# Reading the interface of a minibinder against dUTP diphosphatase

The starting design is a 91-residue minibinder that rests two helices against a surface of dUTP diphosphatase made mostly of loops.

Target sequence: MMTGHKNISIRRLHPDAHPLRRGSSQAAATDVAYVGDKSIVIHPGQVVKVPTGWAFAVPDQIAMQVLPRSGLSTKRFLRPANTPGLLDPDYRGELFVALENFGNNVARIDPGEYIAQIMFVPFYKPMFQIENVLSDTERGDGGFGSTEERGRG

Starting binder sequence: SYAEEVEAIGNLIKRYLKAFREVMAEQDSEGQKEAQKAALVRFWNHQKERFQKVLDAAKKKVSPEEYEKIKARANELLAKYKKQVEEALKQ

Co-folded model of the target and the binder:
């Protein structure tokens, strides 16, 4: 069971799919690149669906998140439009990145550029129970003094 | 332009080789190393084909002088990266 979270099986869907790589030895996420033959032009406000050429077999109870790369966001104003993107563990199709230009200038993504990063996070599936009153906490539904307001009733 | 296309292919190969070396340095499975090498070979063959397509198109559309400059640059990049691909495939 512990070793099952060490490996993620991947399938190459395009012969030119770029290697998945970690940006640094300490990075929690893995970089993914655009696969294609031509640059993609992205106008301000436009969202384009960027192919990566990879499919993933994510273990049960693990979700894959699609996150922005800091340089792309801060310097070129490109980010995944639905960040953090969430892919369910049963999805076996190609990972596409819905890349948004949120800046004021035309942007360009070249083949092989790393345009997002992915992270794998465990999750649980709660059952929601509707209550008329939630349990008290020091924070409650406000900030400072919430317990005093509630407790003096 | 065709000159920009030649440079773009070169940049793609450079990025791929850099990422390939990083992945290979961390890989401890011989079967996975062989899979990465097979992928590099397929990728390289595809980029060689792309260079030729750009040259064929340029020959039809630009002056002979401009064509020879584009061809010379493409051949320079091909020779450079052929060596790097061959070295990468050895380890």
């Amino acid at each position: 069971m512990m070793t099952g979270h060490k490996n993620i099986s991947i399938r190459r869907l395009h012969p030119d799919a770029h290697p998945l790589r970690r940006g640094s030895s300490q990075a929690a996420a893995t970089d993914v690149a655009y696969v294609g033959d031509k640059s993609i032009v992205i106008h301000p406000g436009q969202v384009v669906k960027v192919p990566t050429g990879w499919a993933f077999a994510v273990p049960d109870q693990i979700a894959m998140q699609v996150l922005p790369r800091s340089g792309l966001s801060t310097k070129r104003f490109l980010r995944p439009a639905n960040t953090p993107g969430l892919l369910d563990p049963d999805y076996r199709g190609e990972l596409f990145v819905a890349l948004e230009n949120f800046g004021n200038n035309v942007a360009r993504i070249d083949p092989g550029e790393y345009i997002a990063q992915i992270m794998f996070v465990p999750f649980y599936k709660p059952m929601f129970q509707i209550e008329n009153v939630l349990s008290d906490t020091e924070r409650g539904d406000g900030g400072f003094g919430s317990t005093e307001e509630r407790g003096r009733g | 332009s065709y000159a920009e296309e030649v440079e773009a292919i070169g940049n793609l190969i450079k990025r791929y080789l850099k990422a390939f070396r990083e992945v290979m340095a961390e890989q401890d499975s011989e079967g996975q190393k062989e899979a990465q090498k097979a992928a590099l070979v397929r990728f390289w063959n595809h980029q060689k084909e792309r260079f030729q397509k750009v040259l064929d198109a340029a020959k039809k559309k630009v002056s002979p002088e401009e064509y020879e400059k584009i061809k010379a640059r493409a051949n320079e990049l091909l020779a450079k990266y052929k060596k790097q691909v061959e070295e990468a495939l050895k380890q």

Binder helix 1 lies across target H18, P19, P111, G112 and Y114, while helix 2 faces target R12, D16 and D37. All structures and binding outcomes here are computational estimates, and none has been measured.

## R50L

Q: What happens when leucine replaces R50 on binder helix 2?

A: The calculation disfavors R50L. The arginine forms a salt bridge with target D37, packs against it and hydrogen-bonds to its backbone. Leucine can make neither polar link, which may explain why this candidate has no reliably predicted placement.

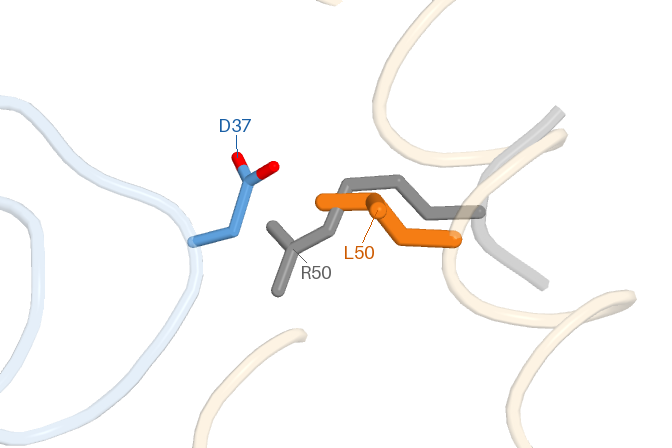
R50L is shown with target D37, with the old side chain gray, the new one orange and the target blue. The close-ups each come from a single predicted structure, whose polar contacts are dashed; the description keeps to bonds found in a majority of the models.

## R50E

Q: How does reversing the charge with R50E compare with the starting design?

A: It is strongly disfavored by the calculation, and its binding geometry is uncertain. Glutamate would put a negative charge beside target D37, probably turning an attraction into a repulsion.

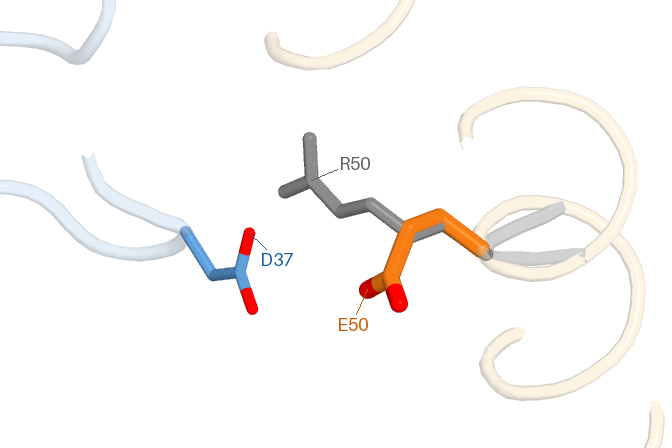
R50E is laid onto the earlier design's pose beside target D37.

## Y16T

Q: On binder helix 1, what follows from shrinking a tyrosine with Y16T?

A: The calculation disfavors this change by a wide margin. Binder Y16 lies against target H18 and P19, whereas the threonine candidate yields no dependable arrangement. Threonine is probably too short to cover the surface that the aromatic ring covers.

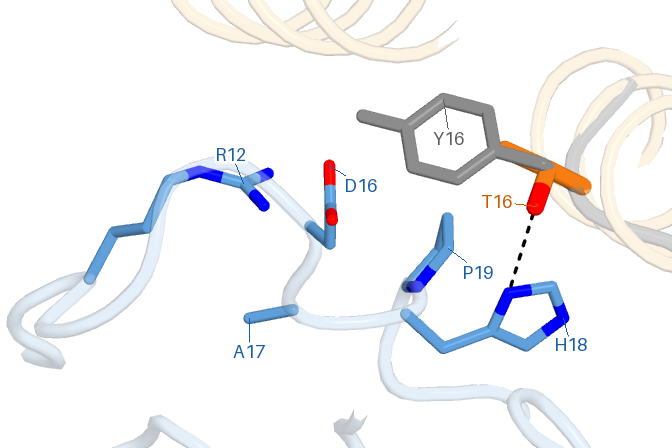
Y16T appears with target R12, D16, A17, H18 and P19.

## Q47E

Q: How does Q47E, an amide-to-acid change on binder helix 2, fare?

A: Q47E is heavily disfavored, so the starting design remains the baseline. Binder Q47 hydrogen-bonds to target D16. Glutamate has a similar shape but lacks the amide donor and would likely repel the aspartate, though the candidate's pose is too uncertain to confirm this.

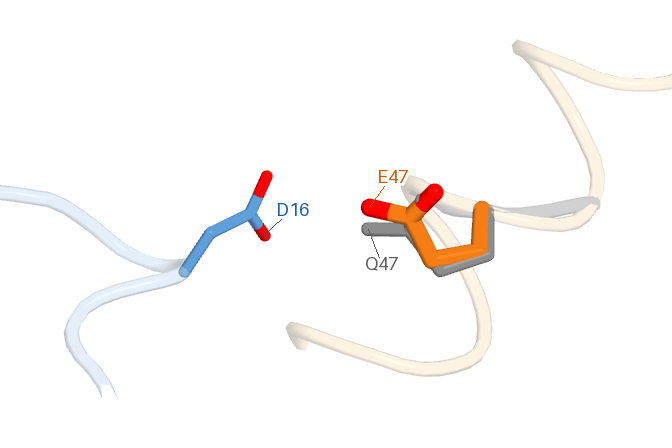
Q47E is overlaid on the earlier design's pose next to target D16.

## E26Q

Q: What about the opposite exchange, E26Q, on binder helix 1?

A: The calculation favors E26Q, and this candidate becomes the baseline. Binder E26 has no consistent partner, but Q26 hydrogen-bonds to the backbone of target R22, plausibly because the amide supplies a donor. Elsewhere, the backbone of binder Y16 gains a hydrogen bond to target H18, and binder L12 loses its packing against that histidine.

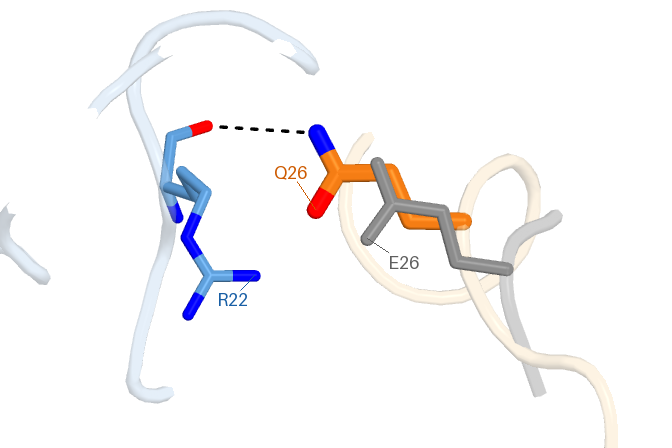
E26Q is shown beside target R22.

## H46N

Q: Where does H46N, on binder helix 2, stand against this baseline?

A: It is disfavored by the calculation. Both histidine and asparagine hydrogen-bond to target D16 and pack against it, so the local contacts do not explain the difference. Farther off, binder Y16 loses its backbone bond to target H18, while binder L12 touches H18 again.

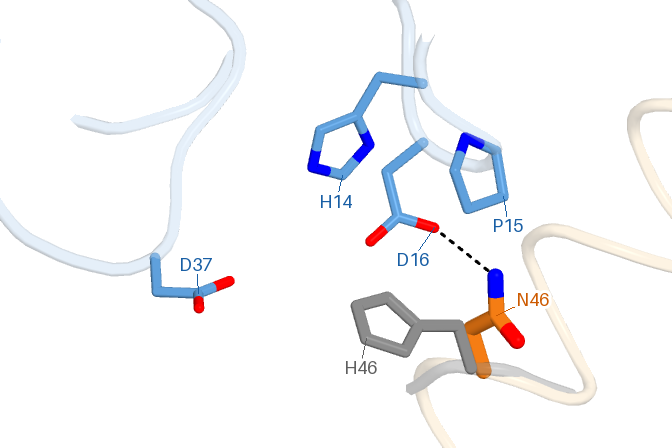
H46N appears among target H14, P15, D16 and D37.

## V23E

Q: What is the effect of putting an acid on binder helix 1 with V23E?

A: The calculation disfavors it. In the baseline, binder V23 rests against target R21, but glutamate only grazes target P19 and L20. The backbone bond from binder Y16 to target H18 also goes, as does the packing of binder A19 on target Y114. A compact nonpolar group seems to fit better here, despite the nearby positive charge.

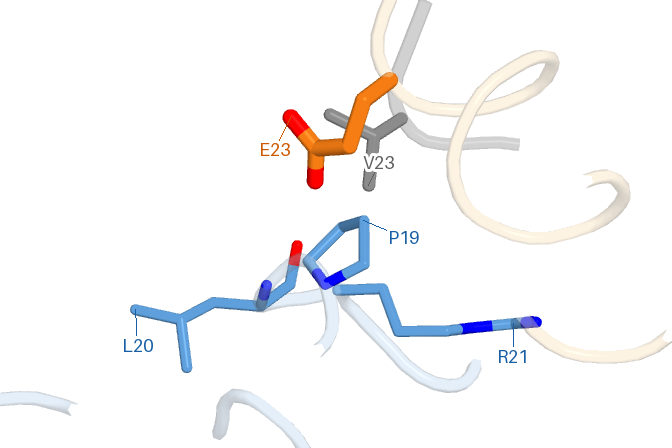
V23E is drawn with target P19, L20 and R21.

## Y16W

Q: How does a larger ring system fare in Y16W?

A: The calculation has no clear preference, and the baseline keeps tyrosine. Tryptophan preserves the packing on target H18 and P19 and trades the hydrogen bond to H18 for bonds to the backbone of target D16 and A17. Binder A19 gains contact with target H18 and loses Y114. Taken with Y16T, this suggests that a broad aromatic face is what matters.

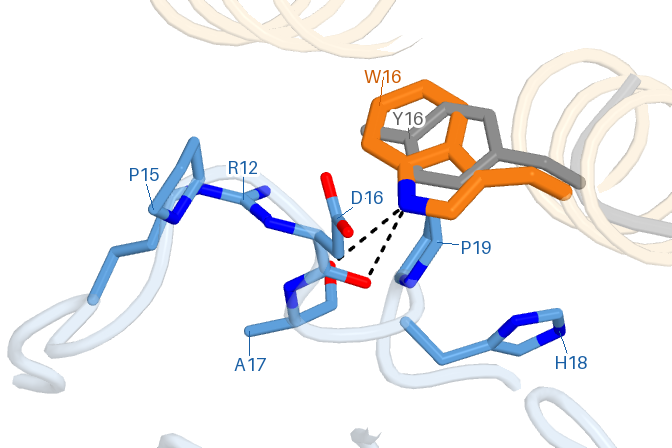
Y16W is shown with target R12, P15, D16, A17, H18 and P19.

## R50E

Q: How does R50E fare when the binder also carries E26Q?

A: Once more it is strongly disfavored. Binder R50 holds target D37 through a salt bridge and a backbone hydrogen bond, and with glutamate no trustworthy pose emerges. The gain on helix 1 apparently cannot offset this charge reversal on helix 2.

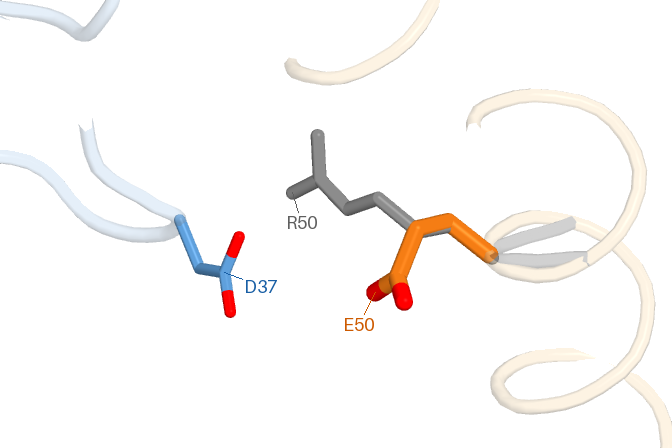
R50E is superimposed on the earlier design's pose near target D37.

## L12F

Q: What does an aromatic side chain do on binder helix 1 in L12F?

A: L12F is disfavored by the calculation. Leucine touches target P111, while phenylalanine also reaches target D16, H18 and G112. However, binder Y16 loses its backbone bond to H18. The ring may disturb its neighbors, and wider contact need not mean better predicted binding.

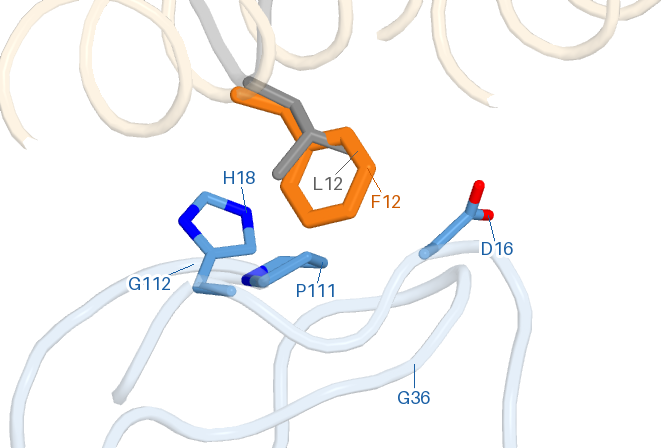
L12F appears with target D16, H18, G36, P111 and G112.

## H46M

Q: How does the flexible, nonpolar side chain of H46M compare?

A: The calculation disfavors it sharply, and the complex cannot be placed with confidence. Binder H46 both packs against target D16 and hydrogen-bonds to it. Methionine offers bulk but no donor, probably leaving the aspartate short of a partner.

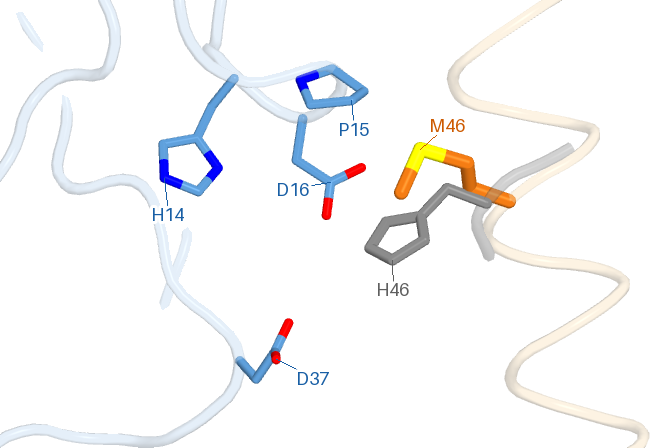
H46M is drawn with target H14, P15, D16 and D37.

## R42V

Q: What comes of R42V on binder helix 2?

A: This candidate is favored by the calculation, making E26Q+R42V the baseline. Binder R42 sits close to target R12, positive beside positive, whereas valine packs against target R12 and P15. Relief of repulsion and the new packing may both contribute. At target H18, binder L12 regains contact and binder Y16 loses its backbone bond.

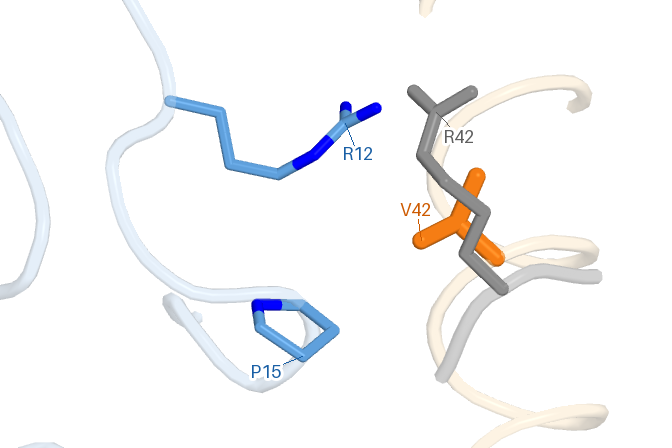
R42V is shown with target R12 and P15.

## H46L

Q: How does a branched hydrocarbon side chain fare in H46L?

A: It is disfavored by a large margin. In this baseline, binder H46 lies against target P15 and D16 and hydrogen-bonds to D16. The leucine candidate has no reliable pose. Asparagine costs less than either leucine or methionine, which suggests that hydrogen bonding matters here.

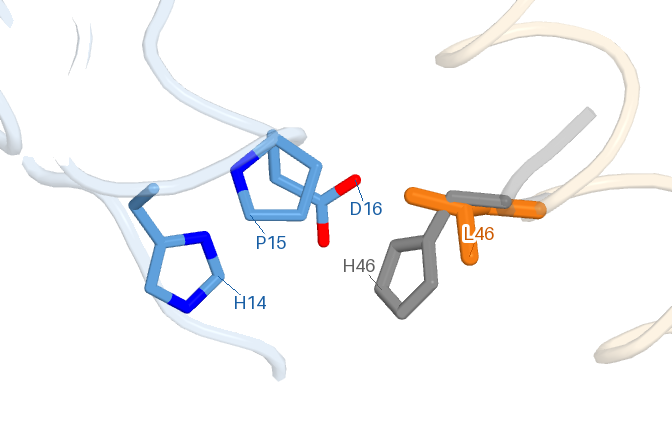
H46L appears beside target H14, P15 and D16.

## A19N

Q: What happens when A19N adds an amide to binder helix 1?

A: The calculation favors it, and the baseline becomes A19N+E26Q+R42V. Alanine packs against target P19 and Y114. Asparagine keeps the Y114 contact and hydrogen-bonds to target H18 and the backbone of G112, plausibly satisfying polar groups that a methyl cannot.

Other contacts shift too. Binder V23 and Q26 gain packing on target P19 and R22, respectively, and binder R50 gains a salt bridge to target D37. Binder K18 no longer sits near the like charge of target R21. Against this, binder L12 loses contact with target H18, and binder R15 loses its bond to the backbone of target P111.

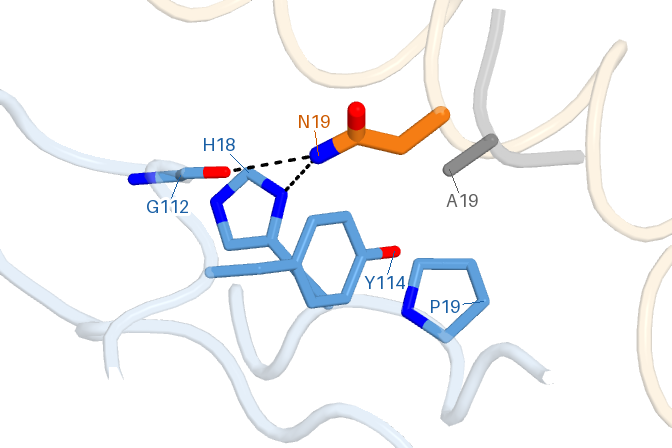
A19N is shown with target H18, P19, G112 and Y114.

## F43I

Q: How does trading a ring for a branched chain, F43I, play out on binder helix 2?

A: F43I is strongly disfavored by the calculation. Both side chains touch target D16, but binder V42 loses its packing on target R12, and binder H46 loses target P15. Binder K18 again approaches target R21, while binder R15 and N19 gain contact with target E113 and P19, respectively. The ring may help seat helix 2, although these shifts only partly explain so large a drop.

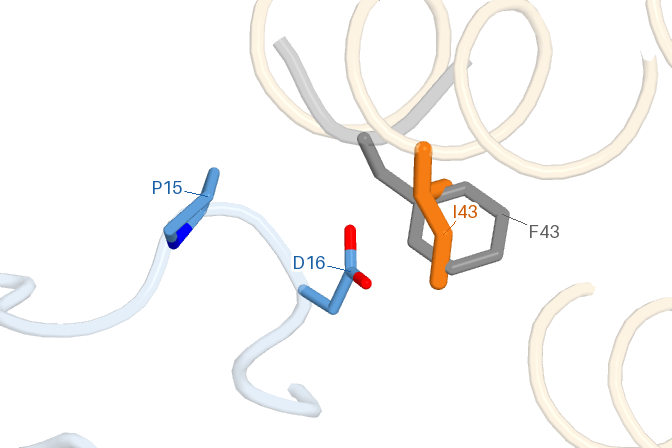
F43I is drawn beside target P15 and D16.

## R15K

Q: What does exchanging one positive residue for another, R15K, do on binder helix 1?

A: The result is about even, so arginine stays. Both residues pack against target G112, but lysine lacks the salt bridge to target D110, and binder Q26 loses its packing on target R22. That salt bridge seems to add little to predicted binding.

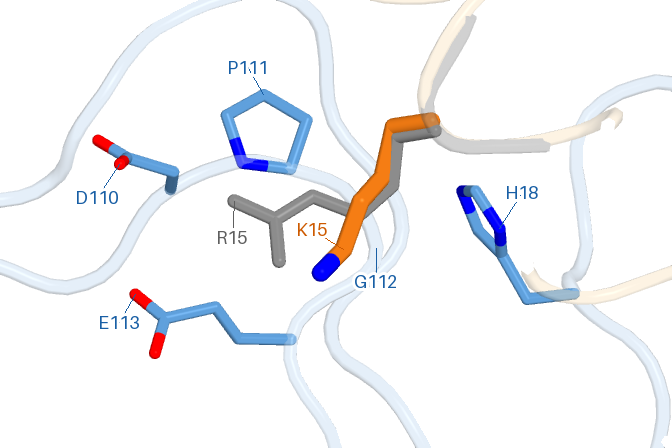
R15K appears with target H18, D110, P111, G112 and E113.

## V42W

Q: How does the much larger side chain of V42W compare?

A: The calculation disfavors V42W. Tryptophan touches target R12 and P15 just as valine does, and target R12 even gains hydrogen bonds to binder Y16 and the backbone of binder A39. The contacts do not account for the outcome, though excess bulk is one possibility.

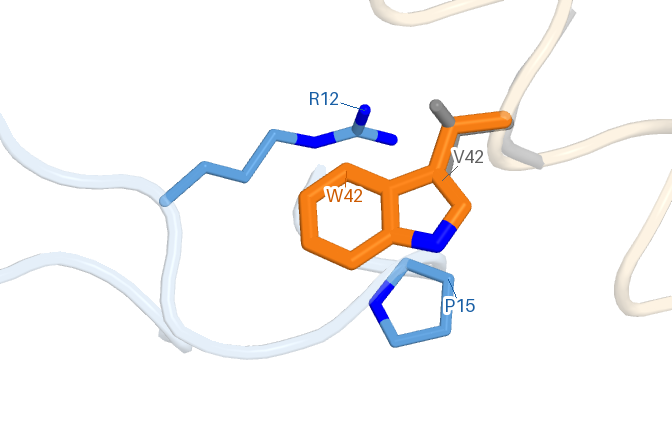
V42W is shown next to target R12 and P15.

## L12R

Q: What follows from adding a positive charge to binder helix 1 with L12R?

A: It is neither favored nor disfavored, and leucine is retained. Binder L12 only brushes target D16, H18, G36 and P111. The new arginine packs against target D37 and P111 and hydrogen-bonds to the D37 backbone, while binder R50 gains a salt bridge to target D16. The cost of ordering a long, flexible side chain may cancel these gains.

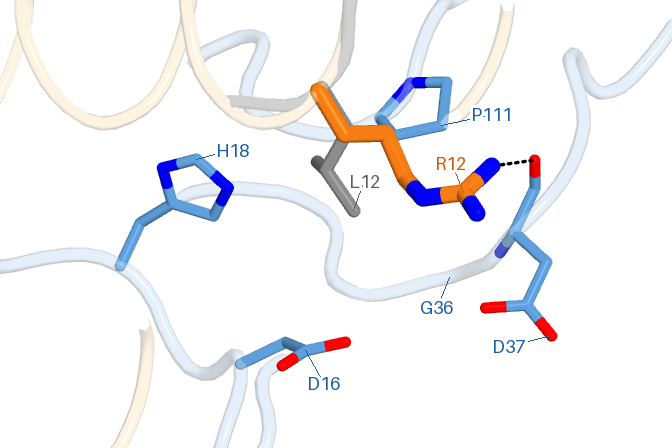
Binder change L12R is drawn with target D16, H18, G36, D37 and P111.

## The resulting design

The best design overall is A19N+E26Q+R42V, which the calculation strongly favors over the start and models with a confident interface.

Final binder sequence: SYAEEVEAIGNLIKRYLKNFREVMAQQDSEGQKEAQKAALVVFWNHQKERFQKVLDAAKKKVSPEEYEKIKARANELLAKYKKQVEEALKQ

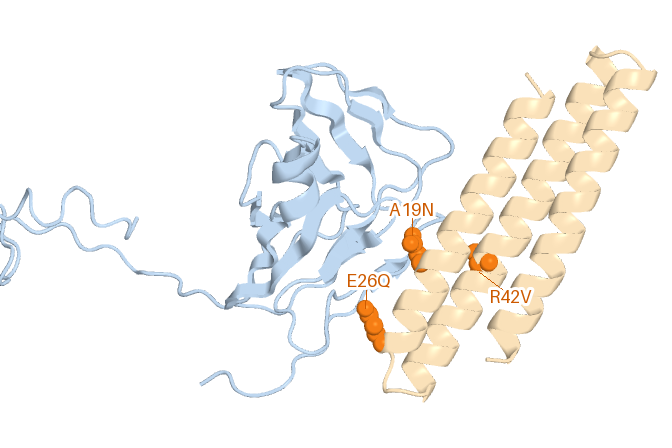
The whole final complex shows the target in pale blue and the binder in pale orange, with side chains that differ from the start as orange spheres.

## What this target wants from a binder

On helix 2, the predictions favor partners for the target's aspartates: a positive R50 for target D37, and the hydrogen-bonding H46 and Q47 for target D16. They also favor an aromatic F43 beside D16, and a small nonpolar V42 against target R12 and P15.

On helix 1, they favor tyrosine or tryptophan at position 16, over target H18 and P19, and a compact V23 against target P19 and R21. Neutral amides suit positions 19 and 26, the first reaching target H18 and the G112 backbone, the second the backbone of target R22. Binder E22 also forms a salt bridge with target R21 in the final model, though no candidate tests it. There is some freedom at binder position 15, which accepts lysine, and position 12, which accepts arginine.

The predictions argue against acids at binder positions 23, 47 and 50, nonpolar replacements at 46 and 50, and loss of the rings at 16 and 43. Arginine or tryptophan at 42, phenylalanine at 12 and asparagine at 46 also fare worse. Overall, they favor side chains that match the charge and hydrogen-bonding needs of these loops over those that simply touch more of them.